The binder covered a largely helical surface of the protein GrpE, where a long strip of leucine, isoleucine, valine and phenylalanine side chains was bordered by polar and charged ones. The binder itself was a helical miniprotein of 91 residues.

GrpE target sequence: MIDNNKHNQDINASSANTIKKDELSESACKIDSIIDPKDDQIIQLQIQLAQIKEHERNTILRLKAEIENIQRRNIQEIEKAHKFALDRFVSELLPVIDNLERTLGIIDRSNTTLSAIIEGIDLTLKSFLDTVYKFGVKSIHEIHIPFNPEIHQAISTMESEKYESNQVLTIVQKGYSLNGRLVRPAMVIVAKSKS

Starting binder sequence: SEELIDEIFKLLLEGLDRLVKTRNLFKKKVKLKLIKISEEEAEEMLDDMSSAISGLIRIINDGADEVIEDKEKRRKIKEEVIKIIIEGEKQ

Backbone model:
């Protein structure tokens, strides 16, 4: 008689447990083909293993997606860094372009004694301008248009009978934009009405 | 990209070489009185070309330090700048 009472160690429990154990042992053998405790444990372990494998698979798929997202963000950040470096490069090259254009502005182009000098500066300037234009730089140099404070900076005004007040008369220094962002405004002289 | 950066430095070095040669030819023609311009105009042109050359040297050297990770490649670019200046002075 040892059904469920391990703590009963008295003589009656031991003897009854012994006899019941023998009978239960025979009954358990007779029903082993129906439900074996080891078979139930195997089934439960197999269920747990399948659940762990599914969780692991789902975790791996989630991590693979996270890795792809991180890789995409890294590529985008590298592209942004290259764009910022290019912007700085273009901005620093603009004063060099300005100096070359100023040198050409001093020159009388009909002066044949300067032809080699003019050609050297023109080729250099063309090379630099072609390079910056390839990268999306656009010059701001149009005259006879309304003054636009988003792209122009007025340095002075001049009376004009020919043009309406607040129109760009002269470009003193070219402006530049890069991919739609203003790098440098055009420095302009603006028309002023007679009054 | 690294190919775009290489193209930029190649163009800057070629432009520097051409501009140094042009400035030095101009100095020679002024010294030999082979050009018809005022002394004041010659000084302005020389100042402008020299300022452009100095700016370009700075852009190349500082740009190489900033955007080129390969130490040997940076060294080669800076050596090319020096070579261009020295060869220009041999005139």
């Amino acid at each position: 008689m040892i059904d469920n009472n391990k703590h009963n160690q008295d003589i009656n429990a031991s003897s009854a447990n012994t006899i019941k154990k023998d009978e239960l042992s025979e009954s358990a053998c007779k029903i082993d083909s129906i439900i074996d405790p080891k078979d139930d444990q195997i089934i439960q372990l197999q269920i747990q293993l399948a659940q762990i494998k599914e969780h692991e698979r789902n975790t791996i798929l989630r991590l693979k997606a996270e890795i792809e997202n991180i890789q995409r963000r890294n590529i985008q950040e590298i592209e942004k860094a290259h764009k910022f470096a290019l912007d700085r490069f273009v901005s620093e090259l603009l004063p060099v372009i300005d100096n070359l254009e100023r040198t050409l502005g001093i020159i009388d182009r009909s002066n044949t004694t300067l032809s080699a000098i003019i050609e050297g500066i023109d080729l250099t300037l063309k090379s630099f301008l072609d390079t910056v234009y390839k990268f999306g730089v656009k010059s701001i140099h149009e005259i006879h248009i309304p003054f636009n404070p988003e792209i122009h900076q007025a340095i002075s005004t001049m009376e004009s009978e020919k043009y309406e007040s607040n129109q760009v008369l002269t470009i003193v220094q070219k402006g530049y934009s890069l991919n739609g962002r203003l790098v440098r405004p055009a420095m302009v002289i603006v028309a002023k009405s007679k009054s | 990209s690294e190919e775009l950066i290489d193209e930029i430095f190649k163009l800057l070095l070629e432009g520097l070489d051409r501009l140094v040669k042009t400035r030095n030819l101009f100095k020679k023609k002024v010294k030999l009185k082979l050009i018809k311009i005022s002394e004041e105009e010659a000084e302005e042109m020389l100042d402008d070309m020299s300022s452009a050359i100095s700016g370009l040297i700075r852009i190349i050297n500082d740009g190489a330090d900033e955007v080129i990770e390969d130490k040997e490649k940076r060294r080669k670019i800076k050596e090319e700048v020096i070579k261009i200046i020295i060869e220009g002075e041999k005139q």

Nothing was measured in the laboratory, and every structure and change in binding described here was a computed prediction.

The binder's first helix ran from target Phe135 toward target Leu114 and Ile117. Its second helix crossed target Ile106, Leu100 and Phe89 and formed salt bridges with target Arg102 and Arg88. Each design was made by substitution in the best binder so far, called the parent sequence.

Changing Ser51 to Glu, in the second helix, was predicted to be neutral. Serine had only grazed target Asn99, whereas glutamate formed a salt bridge with target Arg102. An ion pair must repay the cost of shedding water, which may explain why this one brought no net gain. The starting binder remained the parent sequence.

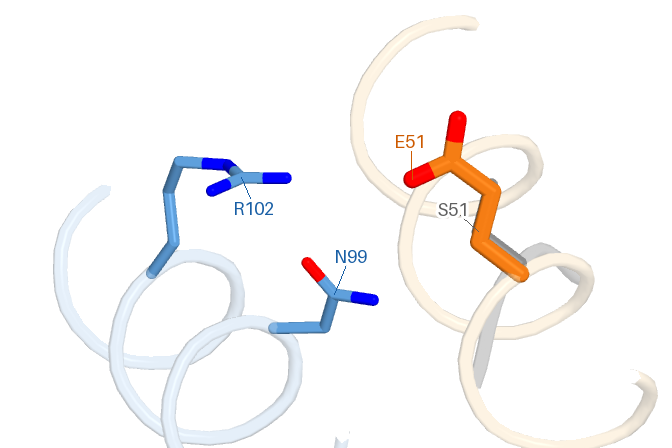
Ser51 to Glu is shown beside target Asn99 and Arg102, with the old side chain gray, the new one orange and target residues blue. The close-ups each come from a single predicted structure, whose polar contacts are dashed; a bond that most other predictions lack is treated as absent in the text.

A design combining Thr22 to Val, Glu44 to Ala and Asp48 to Ala ranked lower. In the parent sequence, Thr22 rested on target Ile117 and Gly120, Glu44 brushed target Ile106, and Asp48 paired with target Arg102. Alanine could not have kept that salt bridge, but the new complex was not modelled with confidence and no single substitution could be blamed. All three were discarded.

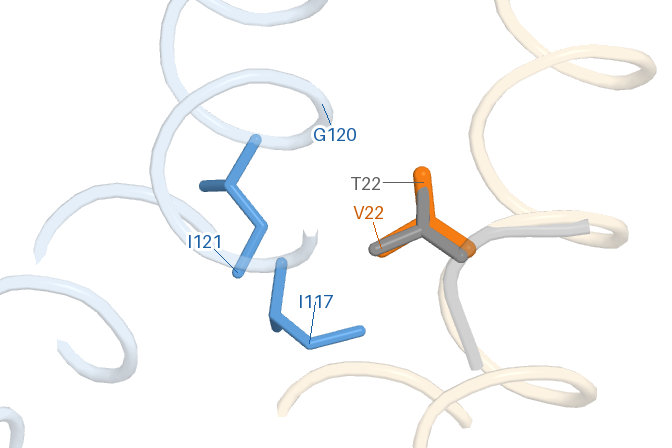
Thr22 to Val is shown with target Ile117, Gly120 and Ile121.

With Ile59 to Met, the binder was predicted to bind better. Both side chains reached from the second helix to target Phe89, Glu92 and Leu93, so their own partners did not explain the gain. Elsewhere on that helix, Leu56 now met target Val96 and Asp48 packed against target Arg102, suggesting a small adjustment in fit. This design became the parent sequence.

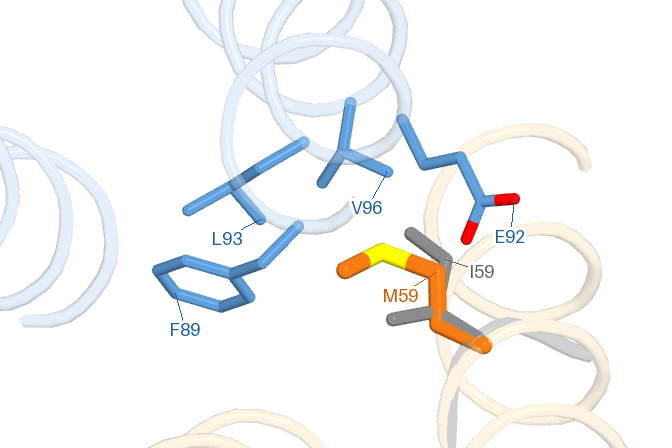
Ile59 to Met is shown among target Phe89, Glu92, Leu93 and Val96.

Gly15 to Phe, Arg18 to Thr and Glu41 to Lys were together strongly disfavored by the calculation. On the first helix, Gly15 had lightly touched target Thr124 and Phe128, and Arg18 had lain along target Leu123 and Thr124. On the second, Glu41 had met target Ile106. No reliable arrangement emerged for the new design, which was dropped. A phenyl ring may have been too large for the space at position 15, although the other substitutions could also have contributed.

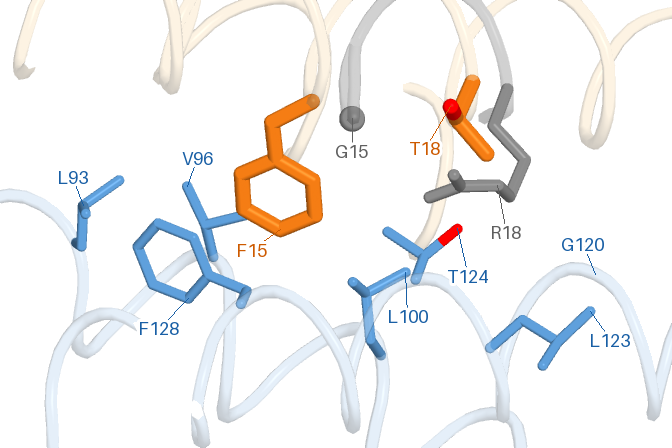
Gly15 to Phe and Arg18 to Thr are shown with target residues including Leu123, Thr124 and Phe128.

The combination of Phe26 to Tyr, Ile35 to Asn and Ser51 to Gly was predicted to bind far worse and was set aside. Binder Phe26 had covered target Leu114 and Ile117, the loop residue Ile35 had leaned on target Thr113 and Leu114, and Ser51 had scarcely reached target Asn99. The new placement was too uncertain to interpret. Polar groups beside a nonpolar patch and a helix weakened by glycine were both plausible causes.

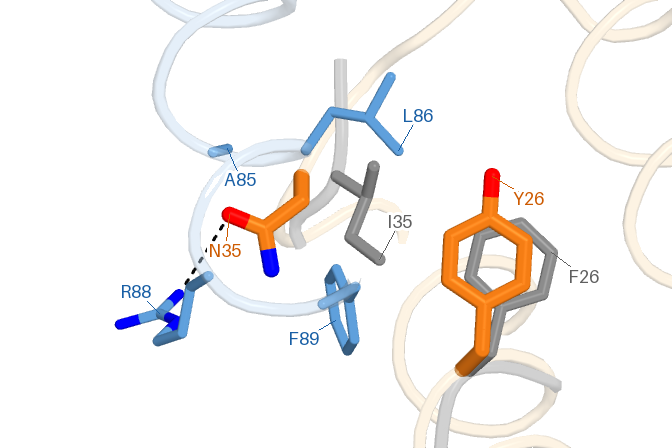
Ile35 to Asn and Phe26 to Tyr are shown with target Ala85, Leu86, Arg88 and Phe89, the old binder superimposed on the new pose.

Asp48 to Asn, Ser51 to Glu and Gly55 to Ile, on successive turns of the second helix, were jointly predicted to be beneficial. Asn48 gave up the salt bridge and packing with target Arg102, retaining only glancing contacts. Glu51 settled against target Asn99, and Ile55 packed against target Val96, which glycine had hardly touched. Covering that valine with a nonpolar side chain was an attractive explanation, but Ile55 was never tested alone. All three substitutions entered the parent sequence.

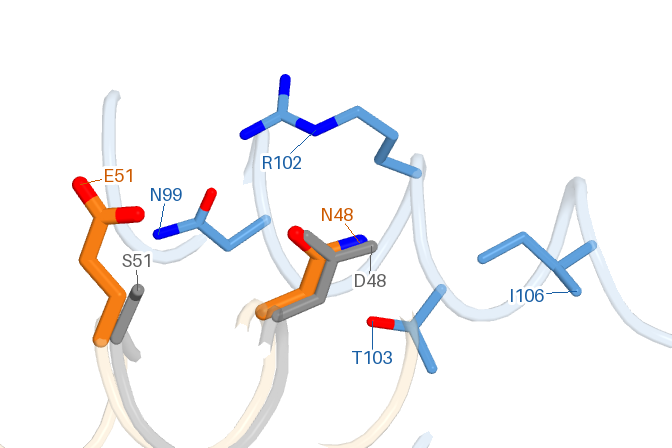
Asp48 to Asn and Ser51 to Glu are shown with target Asn99, Arg102, Thr103 and Ile106.

Phe26 to Leu left the ranking essentially unchanged. The smaller side chain kept the contact with target Ile117 but no longer reached target Leu114. An aromatic ring therefore seemed dispensable at this end of the first helix, at least when another nonpolar group took its place. The parent sequence kept Phe26.

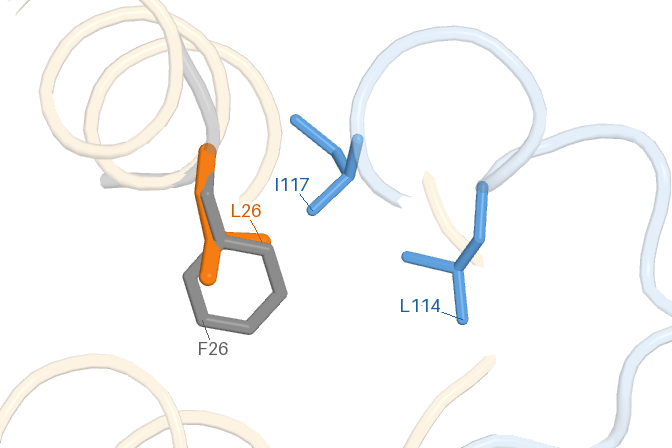
Phe26 to Leu is shown beside target Leu114 and Ile117.

The single substitution Gly15 to Ile was predicted to be severely deleterious. Glycine had sat close to target Thr124 and Phe128, and with isoleucine the binder could not be placed with any confidence. Like the earlier design containing Phe15, this result suggested that the first helix approached the target too closely here to admit a bulky side chain. Sparse contacts evidently did not guarantee spare room, and Gly15 was retained.

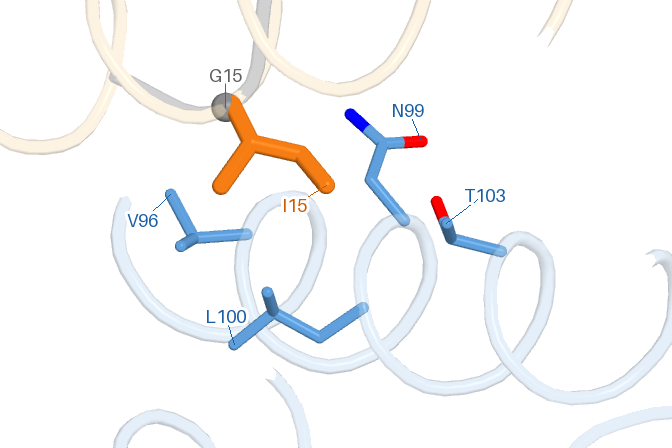
Gly15 to Ile is shown with target Val96, Asn99, Leu100 and Thr103, the old binder overlaid on the new pose.

A design carrying Leu4 to Met, Asn48 to His and Ile86 to Glu was neither favored nor disfavored. Met4 lay against target Phe135 as leucine had. His48 replaced asparagine's light contacts with a hydrogen bond to target Asn99 and packing against target Arg102. Position 86, on the third helix, had no lasting contact with the target in either form. The added interactions gave no net benefit in this combination, and the parent sequence stood.

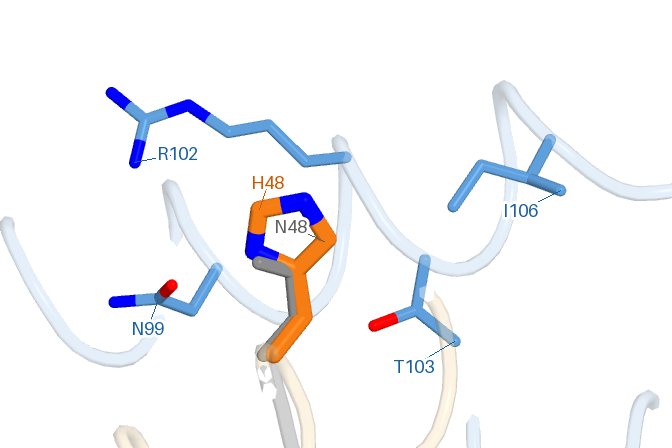
Asn48 to His is shown with target Asn99, Arg102, Thr103 and Ile106.

Changing Val67 to Phe gave a design that ranked higher. Valine, far along the second helix, had only just reached target Ala85, whereas the phenyl ring packed against both target Phe84 and Ala85. The larger side chain probably helped by burying more nonpolar surface at this end of the interface, even though binder Ile8 lost its contact with target Phe135. Phe67 was carried into the parent sequence.

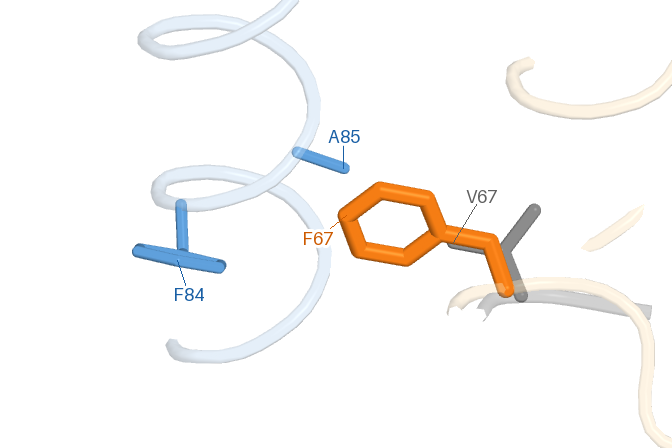
Val67 to Phe is shown beside target Phe84 and Ala85.

The reversion of Met59 to Ile was predicted to be neutral. Isoleucine held on to target Phe89 and Glu92 but lost Leu93, while other contacts shifted, including new ones from binder Ile8 to target Phe135 and from binder Phe9 to target Phe89. Methionine's earlier advantage thus appeared to depend on the surrounding sequence, which had since changed. Met59 stayed in place.

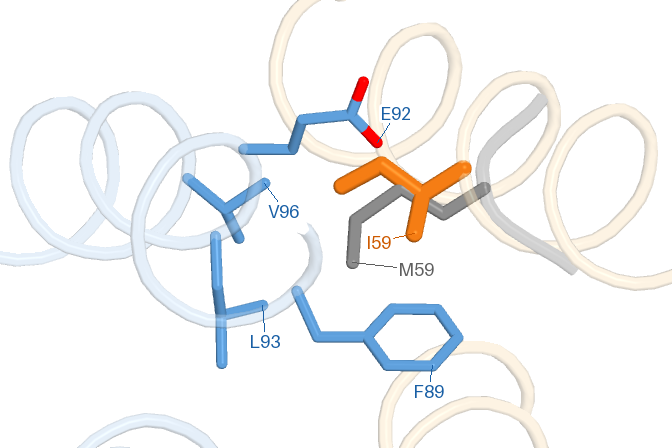
Met59 to Ile is shown among target Phe89, Glu92, Leu93 and Val96.

With Thr22 to Ile, Glu41 to Gln and Glu66 to Asp, the binder was predicted to bind about as well as the parent sequence. Ile22 kept threonine's contacts with target Ile117 and Gly120 and added target Ile121, which binder Met49 relinquished. Gln41 still met target Ile106, and Asp66 preserved the salt bridge with target Arg88. Each new residue seemed to do much the same job as the old one, and none was adopted.

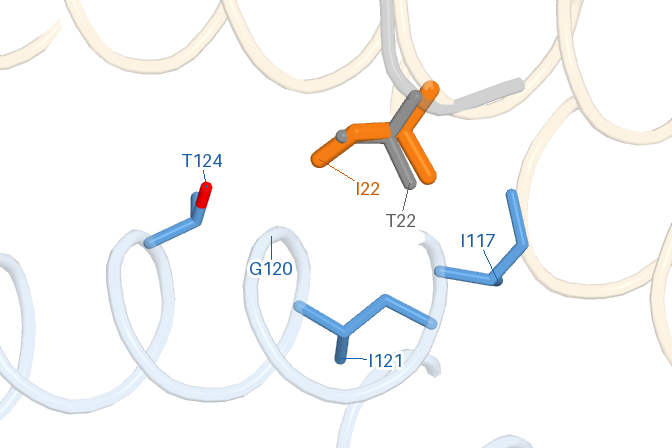
Thr22 to Ile is shown with target Ile117, Gly120, Ile121 and Thr124.

Leu11 to Phe, Phe26 to Met and Met45 to Gln were disfavored as a group. Phe11 retained leucine's contacts with target Phe89, Ser127, Phe128 and Thr131 and added Leu93. Met26 kept target Ile117 but lost Leu114, as leucine had done without penalty. Gln45 met the same target residues as methionine, Thr103, Ile106 and Ile107, but brought a polar amide to a mostly nonpolar patch. That mismatch or crowding at position 11 might have been responsible, though the effects were not separated. The parent sequence was unchanged.

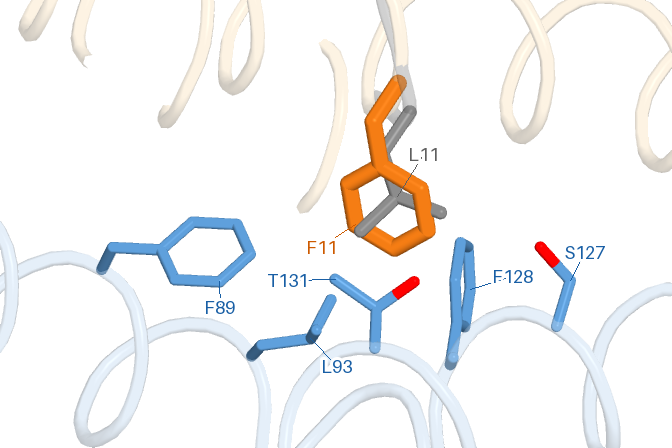
Leu11 to Phe is shown among target Phe89, Leu93, Ser127, Phe128 and Thr131.

A design with Thr22 to Val, Leu25 to Phe and Met59 to Asn ranked far lower. Val22 kept target Gly120 but lost Ile117, which Phe25 touched just as leucine had. Asn59 packed against target Glu92 and hydrogen bonded to its backbone, but abandoned target Phe89 and Leu93. Binder Leu11 also lost target Phe89, Ser127 and Phe128, although its neighbors gained some contacts. Lost nonpolar packing probably outweighed the new hydrogen bond, but no substitution was isolated as the cause. None was kept.

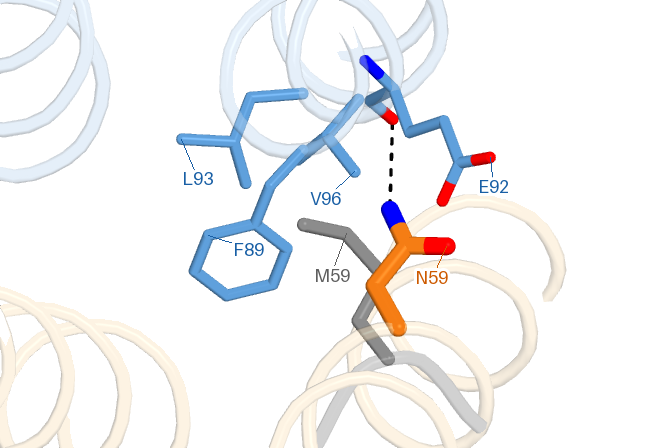
Met59 to Asn is shown with target Phe89, Glu92, Leu93 and Val96.

The best design overall carried Asp48 to Asn, Ser51 to Glu, Gly55 to Ile, Ile59 to Met and Val67 to Phe, all on the second helix. It was predicted to bind far better than the starting binder, and its interface was modelled with confidence.

Final binder sequence: SEELIDEIFKLLLEGLDRLVKTRNLFKKKVKLKLIKISEEEAEEMLDNMSEAISILIRMINDGADEFIEDKEKRRKIKEEVIKIIIEGEKQ

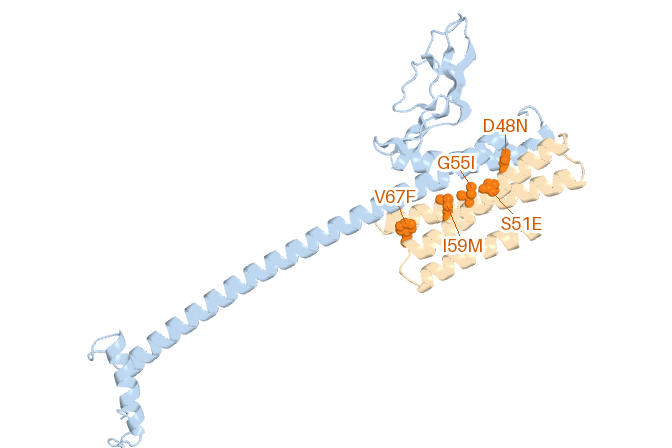
The whole final complex is shown with the target pale blue, the binder pale orange and the side chains that differ from the start as orange spheres.

Against this surface of GrpE, the predictions favored extended nonpolar coverage from the binder's second helix. The clearest case was an aromatic ring at position 67 over target Phe84 and Ala85. It was accompanied by methionine or isoleucine at 59 against target Phe89, isoleucine at 55 over target Pro95 and Val96, and methionine at 45 against target Ile106 and Ile107. On the first helix, Leu11 lay against target Phe89 and Phe128, and either phenylalanine or leucine at 26 suited target Ile117. Glutamate or aspartate at 66 paired with target Arg88, whereas a salt bridge to target Arg102 was not required.

The predictions argued most directly for keeping glycine at binder position 15 and avoiding bulk there. Designs that put polar amides at the binder's nonpolar positions 35, 45 or 59 were also disfavored, although each carried other substitutions as well.